# Swapping side chains in a minibinder for a DUF6169 family protein

The target is a DUF6169 family protein from Methylovulum.

Target sequence: MLTPYNWSFDPILAAIKFKGGNGAEYTVALKEAGDVYFSDYPAIKSLCYEVMFESSLPSCGYDCRVSITLADIVKYHLQKGKIIIFVCESRDEKQEARKKLFAKWFKTHGQGFEKHDFAIYDVERPYYLSLLLDADKHHNPQRIANLFRRAIEHYSGYKDT

Starting minibinder: VHFSMEQPDGTFDEKRRYYFRSYRYALDVARNDPDPKIRKIGRRMAFRYRQWHDFYSPLYEHQ

Computed backbone of the complex, before any changes:
Amino acid sequence: MLTPYNWSFDPILAAIKFKGGNGAEYTVALKEAGDVYFSDYPAIKSLCYEVMFESSLPSCGYDCRVSITLADIVKYHLQKGKIIIFVCESRDEKQEARKKLFAKWFKTHGQGFEKHDFAIYDVERPYYLSLLLDADKHHNPQRIANLFRRAIEHYSGYKDT
Amino acid sequence: VHFSMEQPDGTFDEKRRYYFRSYRYALDVARNDPDPKIRKIGRRMAFRYRQWHDFYSPLYEHQ
């Protein structure tokens, strides 16, 4: 059974850091995103964060424990009642592999968590958004997902699925 | 008017510069577009682009 790497908060970067087995350092930030997606809904707005993620060694090989570590970080924040947004690029094979492993982890370990997926068809190529929440921490999780859908309809390239 | 949520390719510096340019474009839309609904979207996207620019700024400097 693969386990997450140990991760910690770096107060100088205001970001979460962990090292992989290959020596790469990974930076994860959760940035307030409520003003982007829920500007008219103060209670929801204060709970909404977008995940930002990078590796110090972008040319290093795929490490599946990174996806498990990202899932562990996200789970920690979902359990605190946060609403988590992430964007997955279709043109990055590492991102696609991380998306698949995260989805598998979510089915296996995400009891009570909801994942709502959206496709955006930009002028050049499609990309995908996911909204994640702990259904047990929110009065009306489907309303939150519907409001998010309406917010992203204003950005170019969105199509109903 | 076009606002992409796509993450650019490149080095940390190239990504930082992309988000700065995108931020400037979104601010121009927020201030100058004749449609008030589009101005509101411009403000939201300027906020998002600034946050991504700020994310990449320390990573570029850490190189």
């Amino acid at each position: 059974m693969l386990t997450p790497y140990n991760w910690s908060f770096d107060p100088i970067l205001a970001a979460i850091k962990f090292k992989g087995g290959n020596g790469a350092e990974y930076t994860v930030a959760l940035k307030e995103a409520g003003d982007v997606y829920f500007s008219d809904y103060p209670a929801i707005k204060s709970l909404c964060y977008e995940v930002m993620f990078e590796s110090s060694l972008p040319s290093c090989g795929y490490d599946c424990r990174v996806s498990i570590t990202l899932a562990d970080i996200v789970k920690y924040h979902l359990q605190k009642g946060k609403i988590i947004i992430f964007v997955c690029e279709s043109r990055d094979e590492k991102q696609e592999a991380r998306k698949k492993l995260f989805a598998k982890w979510f089915k296996t370990h995400g009891q009570g968590f909801e994942k709502h997926d959206f496709a955006i068809y930009d002028v050049e190529r499609p990309y995908y958004l996911s909204l994640l929440l702990d259904a047990d921490k929110h009065h009306n999780p489907q309303r939150i997902a519907n409001l998010f859908r309406r917010a992203i309809e204003h950005y170019s390239g969105y199509k109903d699925t | 008017v076009h606002f992409s949520m796509e993450q650019p390719d490149g080095t940390f510096d190239e990504k930082r510069r992309y988000y700065f340019r995108s931020y400037r474009y979104a601010l121009d839309v927020a201030r100058n577009d004749p449609d008030p609904k589009i101005r509101k979207i411009g403000r939201r996207m300027a906020f998002r682009y600034r946050q991504w620019h700020d994310f990449y700024s320390p990573l570029y400097e850490h190189q």

All structures and binding outcomes here come from computation, and none has been measured.

## Trial 1: M5E/R44G

The binder's Met5, in an early loop, rests on target Tyr127, while Arg44 in its second helix grazes target Tyr155. The variant is predicted to bind worse. The pose shifts, with Glu5 pairing with target Arg125 but lying near the like-charged Glu124. The second helix loses its hold on target Val36 and Glu50, which may outweigh the new contacts.

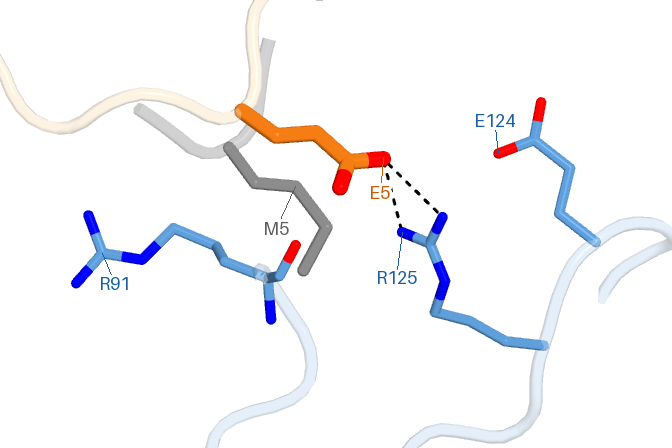
M5E near target Arg91, Glu124 and Arg125, with the old binder overlaid on the new pose (old side chain gray, new orange, target blue). Here and below, any dashes link polar atoms that lie close in one sampled model; only those that persist from model to model count as bonds in the text.

## Trial 2: K15M/K40Q/R48Q/L59V

Lys15 in the first helix and Arg48 in the second form salt bridges to target Glu54 and Glu50; Lys40 and Leu59 have no steady partners. Computed binding goes down sharply, and the variant cannot be placed reliably. Removing positive charge opposite an acidic patch is a plausible cause.

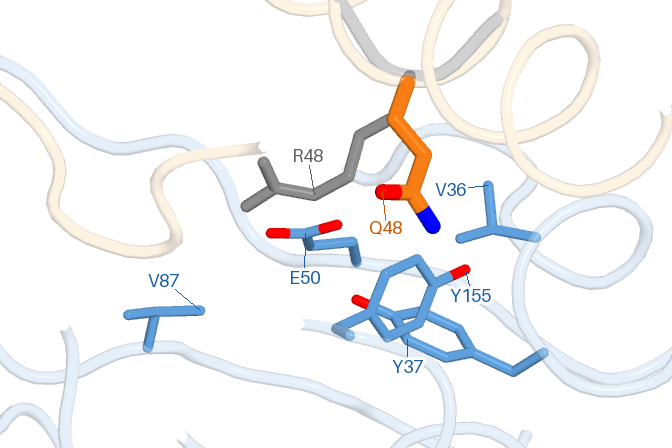
R48Q overlaid on the earlier pose, near target Val36, Tyr37 and Glu50.

## Trial 3: H2D/Q7H/I41K/F55T

Phe55 in the second helix covers target Thr27, Ala29 and Met52 through Glu54. Loop residue Gln7 brushes target Glu54 and Gln95, while His2 and Ile41 make no lasting contact. Predicted affinity is far lower. No dependable pose emerges, so contacts cannot show which swap is responsible.

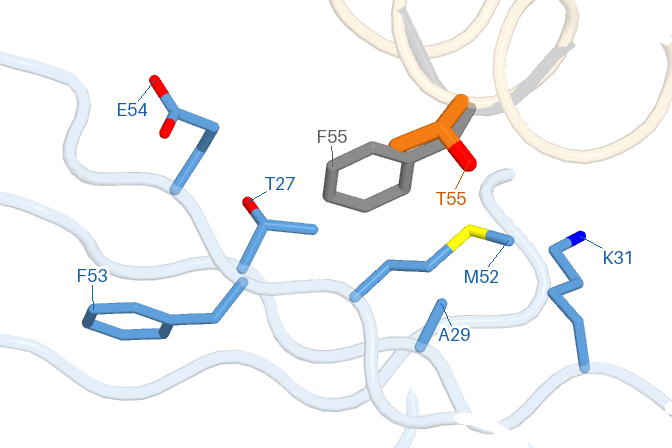
F55T overlaid on the earlier pose, near target Thr27, Ala29 and Met52.

## Trial 4: M5L/Q7R

Both swaps fall in the loop, where Met5 meets target Tyr127 and Gln7 skims target Glu54 and Gln95. The variant is expected to be a stronger binder and becomes the current lead. In a shifted pose, Leu5 nestles among target Tyr37, Tyr127, Leu129, Ile152 and Tyr155, while Arg7 forms salt bridges to target Glu54 and Glu89. Filling a hydrophobic pocket and matching nearby negative charge could both contribute.

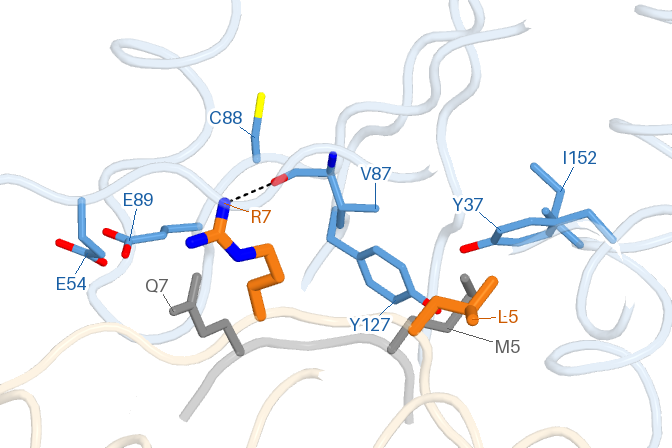
M5L/Q7R with target Tyr37, Glu54, Glu89, Tyr127 and Ile152.

## Trial 5: E6D/R7F/F12A/F55I

Glu6 pairs with target Arg125, and Arg7 with target Glu54 and Glu89. Phe12 in the first helix leans on target Glu54, and Phe55 spans the strands beside it. Computed binding falls steeply. Asp6 and Phe7 make no salt bridges, Ala12 loses contact, and Ile55 reaches only target Ala29. The loss of charge pairing and packing together probably explains the drop.

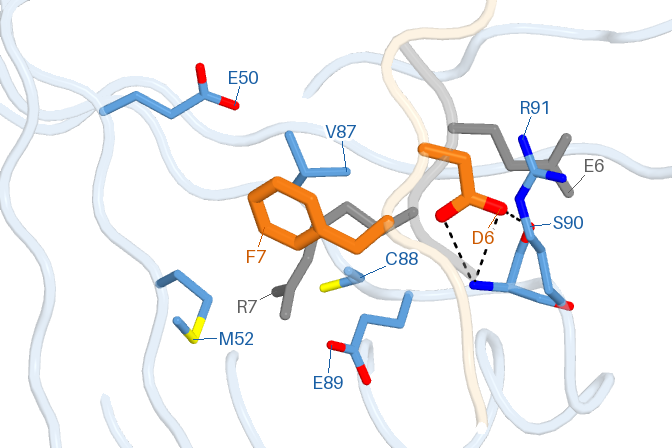
R7F and E6D near target Met52, Val87, Glu89 and Ser90.

## Trial 6: D9P/R48W/P58A

Loop residue Asp9 hydrogen-bonds to the backbone of target Asp92 despite their like charges. Arg48 contacts target Val36, Tyr37 and Glu50, and Pro58 lies against target Leu13. This design is predicted to bind better and takes over as the current lead.

Pro9 sits against target Ser90 and Asp92 without the repulsion. Trp48 trades a salt bridge for broad contact with target Lys31, Ala33, Val36 and Glu50, while Ala58 only grazes Leu13. Charge relief and the large ring are both plausible contributors.

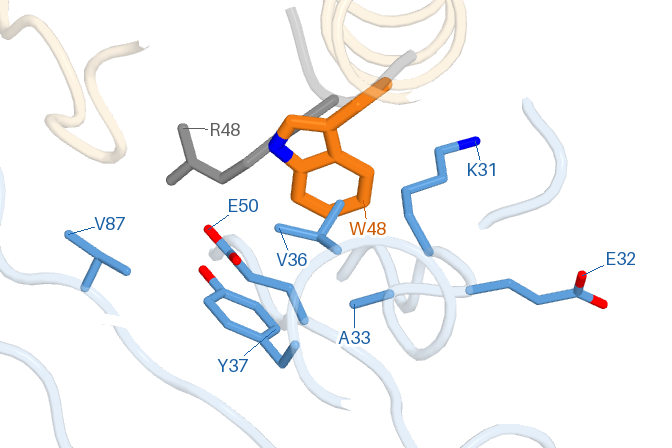
R48W beside target Lys31, Ala33, Val36 and Glu50.

## Trial 7: F3W/L5I

Loop residue Phe3 lies on target Tyr155, and Leu5 occupies the hydrophobic pocket. Predicted affinity is lower. Trp3 finds no additional partner, and Ile5 no longer reaches target Ile152 or makes the backbone hydrogen bond to Tyr127. Isoleucine branches closer to the backbone, which may suit this pocket less well.

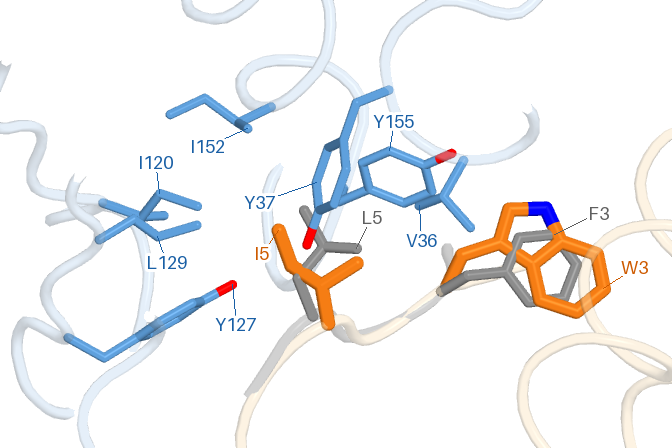
L5I and F3W near target Tyr37, Tyr127, Ile152 and Tyr155.

## Trial 8: S4N/R44H/M45R

Ser4 brushes target Tyr127. On the second helix, Arg44 hydrogen-bonds to the backbone of target Asp35, and Met45 touches target Val36 and Tyr155. The variant is expected to be a much weaker binder. Asn4 gains a hydrogen bond and His44 keeps one, but Arg45 and Leu5 are both out of contact with target Tyr155. A charge at this hydrophobic edge may be disruptive.

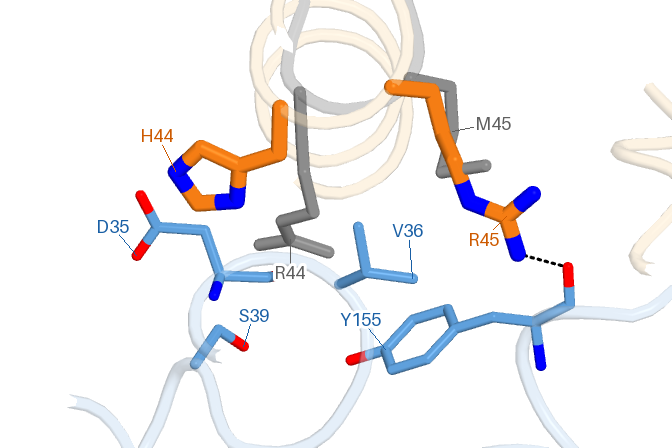
R44H and M45R beside target Asp35, Val36 and Tyr155.

## Trial 9: E6R/R7Q

In the current lead, Glu6 pairs with target Arg91 and Arg7 with target Glu50. Computed binding goes down. Arg6 reaches target Asp122 and Glu124 but sits near the like-charged Arg91. Gln7 offers Glu50 only a hydrogen bond and loses the backbone link to target Ser90, suggesting that positive charge is more useful at position 7 than at 6.

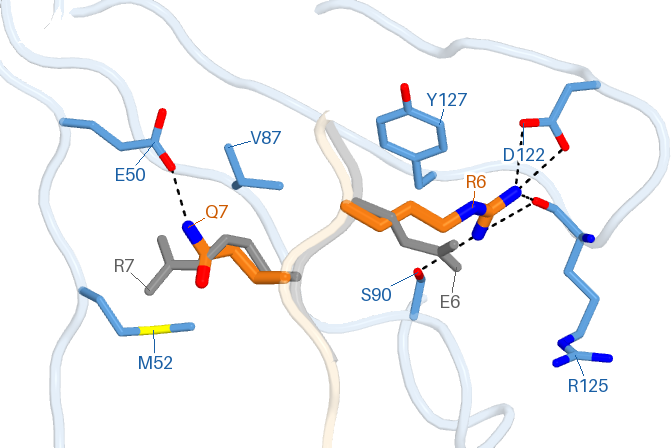
R7Q and E6R with target Glu50, Ser90, Asp122 and Tyr127.

## Trial 10: E6S/Q51N/F55N/E61K

Glu6 contacts target Ser90, Arg91 and Tyr127. Along the second helix, Gln51 skims target Glu32, Phe55 covers target Thr27, Ala29 and Lys31, and Glu61 has no steady partner. Predicted affinity is higher, and this becomes the current lead.

Ser6 hydrogen-bonds to target Arg91, both asparagines hydrogen-bond to target Lys31, and Lys61 stays free. The new polar contacts may account for the gain, though no swap is isolated. Evidently position 55 can do without a ring.

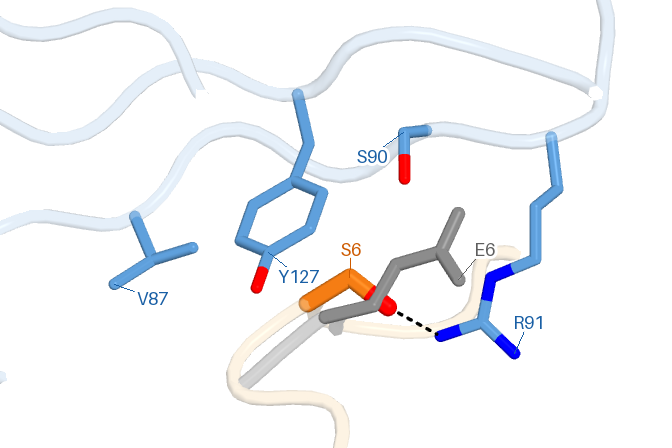
E6S beside target Ser90, Arg91 and Tyr127.

## Trial 11: N55Y/A58I

Asn55 contacts target Lys31 and Met52, and Ala58 just reaches target Leu13. Computed binding is essentially unchanged, so the current lead stays. Tyr55 spreads across target Leu13, Ala15, Thr27, Ala29 and Lys31, and Ile58 meets Leu13. The added packing may merely offset lost contacts, including the hydrogen bond to Lys31.

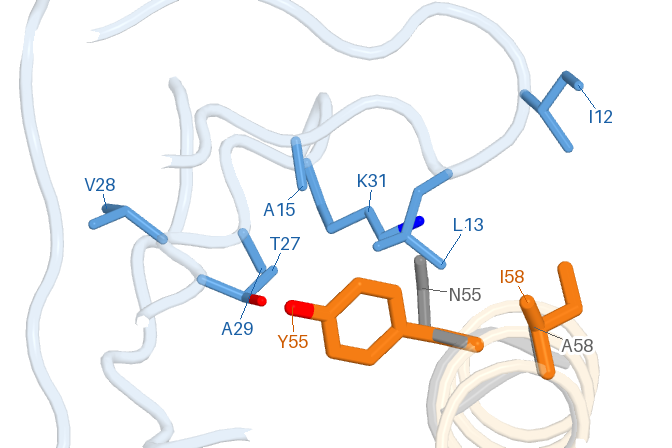
N55Y/A58I near target Leu13, Ala15, Thr27, Ala29 and Lys31.

## Trial 12: L5F/W52K

Leu5 fills its pocket, and Trp52 in the second helix lies across target Lys31, Glu50 and Met52. The variant is predicted to bind far worse. Phe5 keeps the pocket contacts and adds target Val36. Lys52 pairs with target Glu50, but Arg7 loses that partner and the tryptophan's packing disappears, probably a poor exchange.

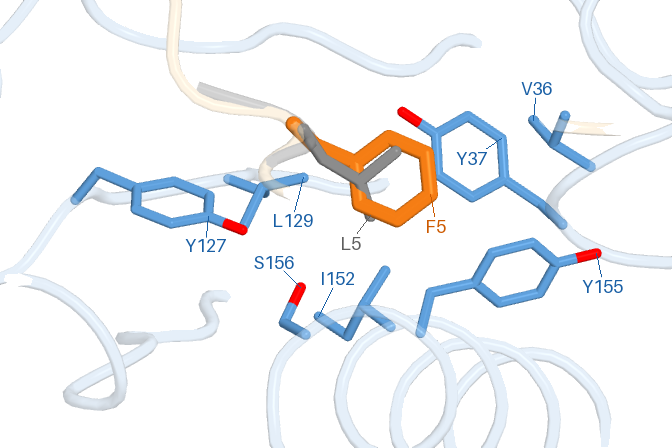
L5F among target Val36, Tyr37, Tyr127, Ile152 and Tyr155.

## Trial 13: S4Q/S6P

Ser4 lightly touches target Tyr127, while Ser6 rests on that ring and hydrogen-bonds to target Arg91. Predicted affinity drops a long way. The binder adopts a different pose, with Gln4 on target Tyr62 and Pro6 on target Arg98 and Phe102. Proline may distort the loop that anchored the earlier pose.

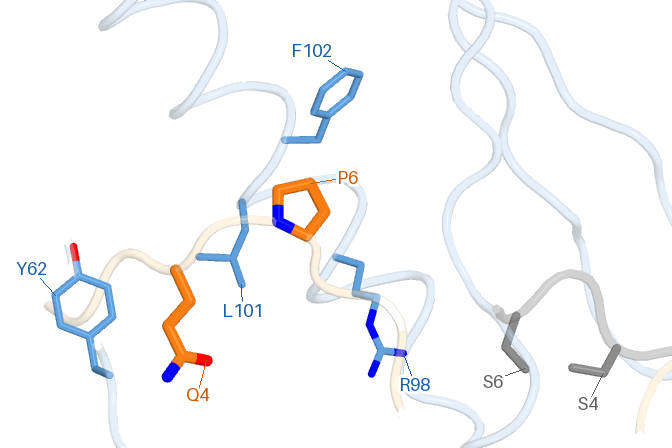
S6P and S4Q near target Tyr62, Arg98 and Phe102, with the old binder overlaid on the new pose.

## Trial 14: F12T/Y18E/W48Y

In the first helix, Phe12 leans on target Glu54 and Tyr18 hydrogen-bonds to target Arg91. Trp48 covers target Ala33, Val36 and Glu50. A much weaker binder is expected, with no trustworthy pose. Shrinking these aromatic side chains together may remove too much packing.

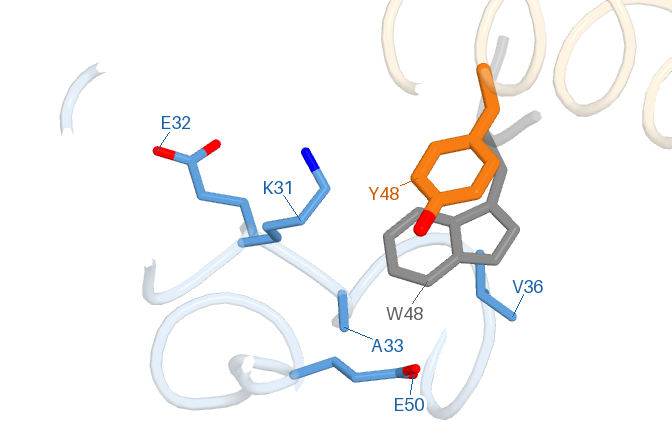
W48Y overlaid on the earlier pose, near target Ala33, Val36 and Glu50.

## Trial 15: L5F/R7E/W48Y/W52K

These swaps replace Leu5 in the pocket, Arg7 between target Glu50 and Glu54, and the tryptophans that flank Glu50. Computed binding goes down heavily. The pose shifts, Phe5 slips out to target Tyr155 and Ser156, and Glu7 faces the like-charged target Glu50 and Glu89. Repulsion likely compounds the lost packing, despite a salt bridge from Lys52.

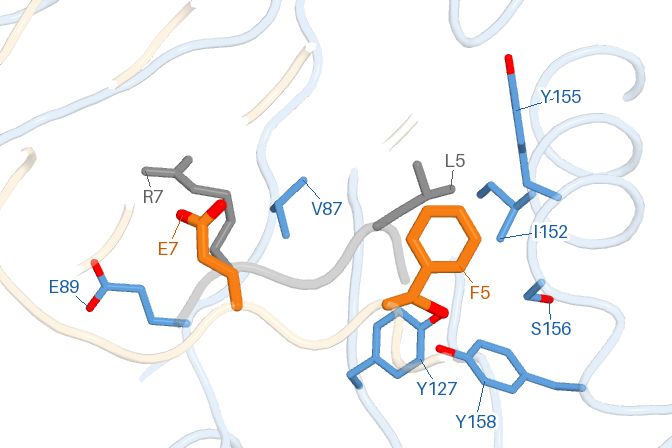
R7E and L5F near target Glu89, Tyr155 and Ser156.

## Trial 16: L5F/N55Y/L59A

Leu5 sits in the pocket, Asn55 bonds to target Lys31, and Leu59, late in the second helix, touches target Thr27, Met52 and Glu54. This variant is predicted to bind worse. Phe5 retains the pocket and Tyr55 reaches target Leu13, but Ala59 gives up the leucine's contacts. Tyr55 was tolerated in trial 11, so Phe5 and Ala59 are likelier causes.

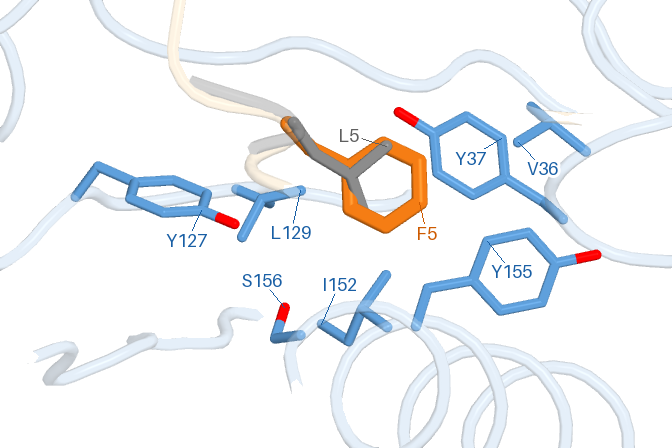
L5F with target Tyr37, Tyr127, Ile152 and Tyr155.

## Trial 17: S6R/I41R/W48Y/N55F

Ser6 and Asn55 hydrogen-bond to target Arg91 and Lys31. Ile41 rests on target His154 and Tyr155, and Trp48 on target Ala33, Val36 and Glu50. Predicted affinity is lower. Arg6 pairs with target Asp122 but approaches the like-charged Arg125, Arg41 keeps little contact, Tyr48 misses target Ala33, and Phe55 cannot hydrogen-bond to Lys31. Several small losses may add up.

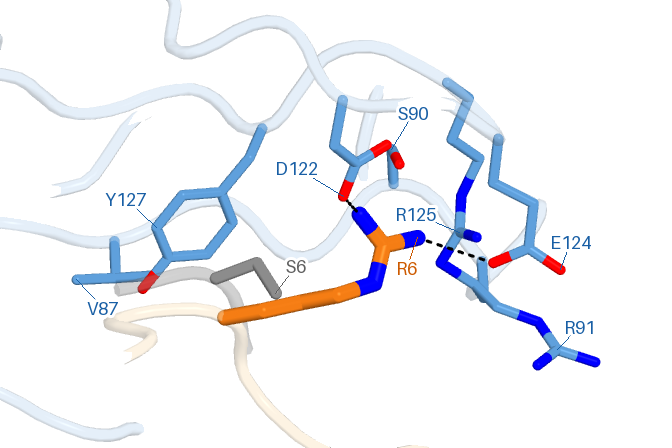
S6R near target Arg91, Asp122, Arg125 and Tyr127.

## Trial 18: G10F/W48F

Loop residue Gly10 grazes target Glu89, and Trp48 covers the patch around target Val36. The variant is expected to be a far weaker binder, and its placement is uncertain. The loop may need glycine's flexibility, or the smaller ring at 48 may cover too little; the effects cannot be separated.

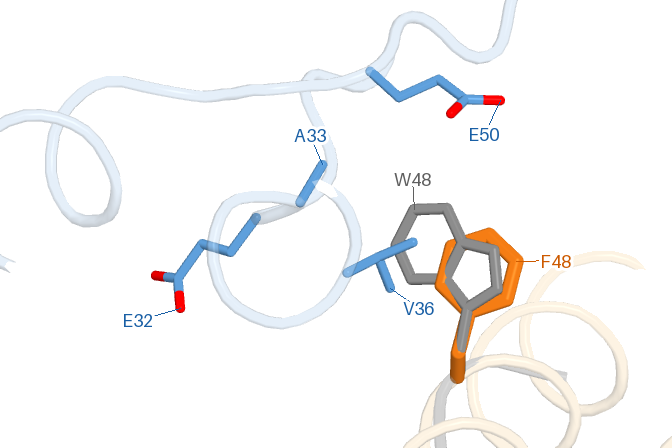
W48F overlaid on the earlier pose, near target Ala33, Val36 and Glu50.

## What this target wants

The best design comes from trial 10 and carries M5L/E6S/Q7R/D9P/R48W/Q51N/F55N/P58A/E61K. It is predicted to bind far better than the start, with a confidently modelled interface.

Final sequence: VHFSLSRPPGTFDEKRRYYFRSYRYALDVARNDPDPKIRKIGRRMAFWYRNWHDNYSALYKHQ

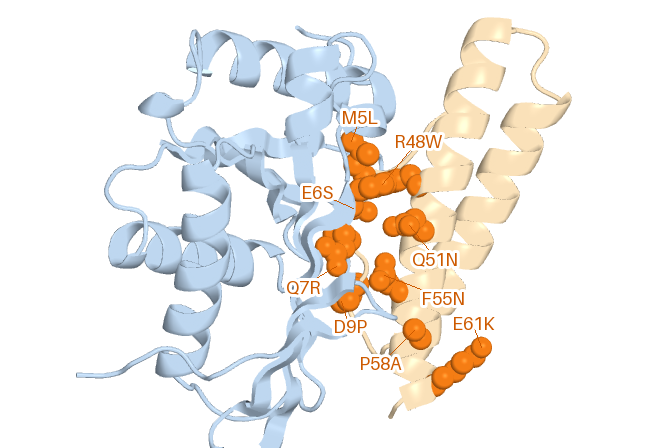
The final complex, with the target pale blue, the binder pale orange and side chains that differ from the start as orange spheres.

In the binder's loop, the predictions favor leucine at 5 for the pocket formed by target Tyr37, Tyr127, Ile152 and Tyr155, and arginine at 7 for target Glu50 and Glu54. Small, polar Ser6 suits target Arg91, and uncharged Pro9 suits target Asp92. The first helix adds Phe12 and Lys15 near target Glu54, and Tyr18 against Arg91.

On the second helix, they favor tryptophans at 48 and 52 around target Glu50, hydrophobic Ile41 and Met45 against target Tyr155, and Leu59 over target Met52. Asparagines at 51 and 55 hydrogen-bond to target Lys31, though tyrosine at 55 is tolerated alongside Ile58.

Because swaps came in groups, the cautions are inferences. The predictions favor keeping both tryptophans and the charge at 7, and avoiding glutamate, isoleucine or phenylalanine at 5, arginine or proline at 6, and charged side chains at 41 and 45.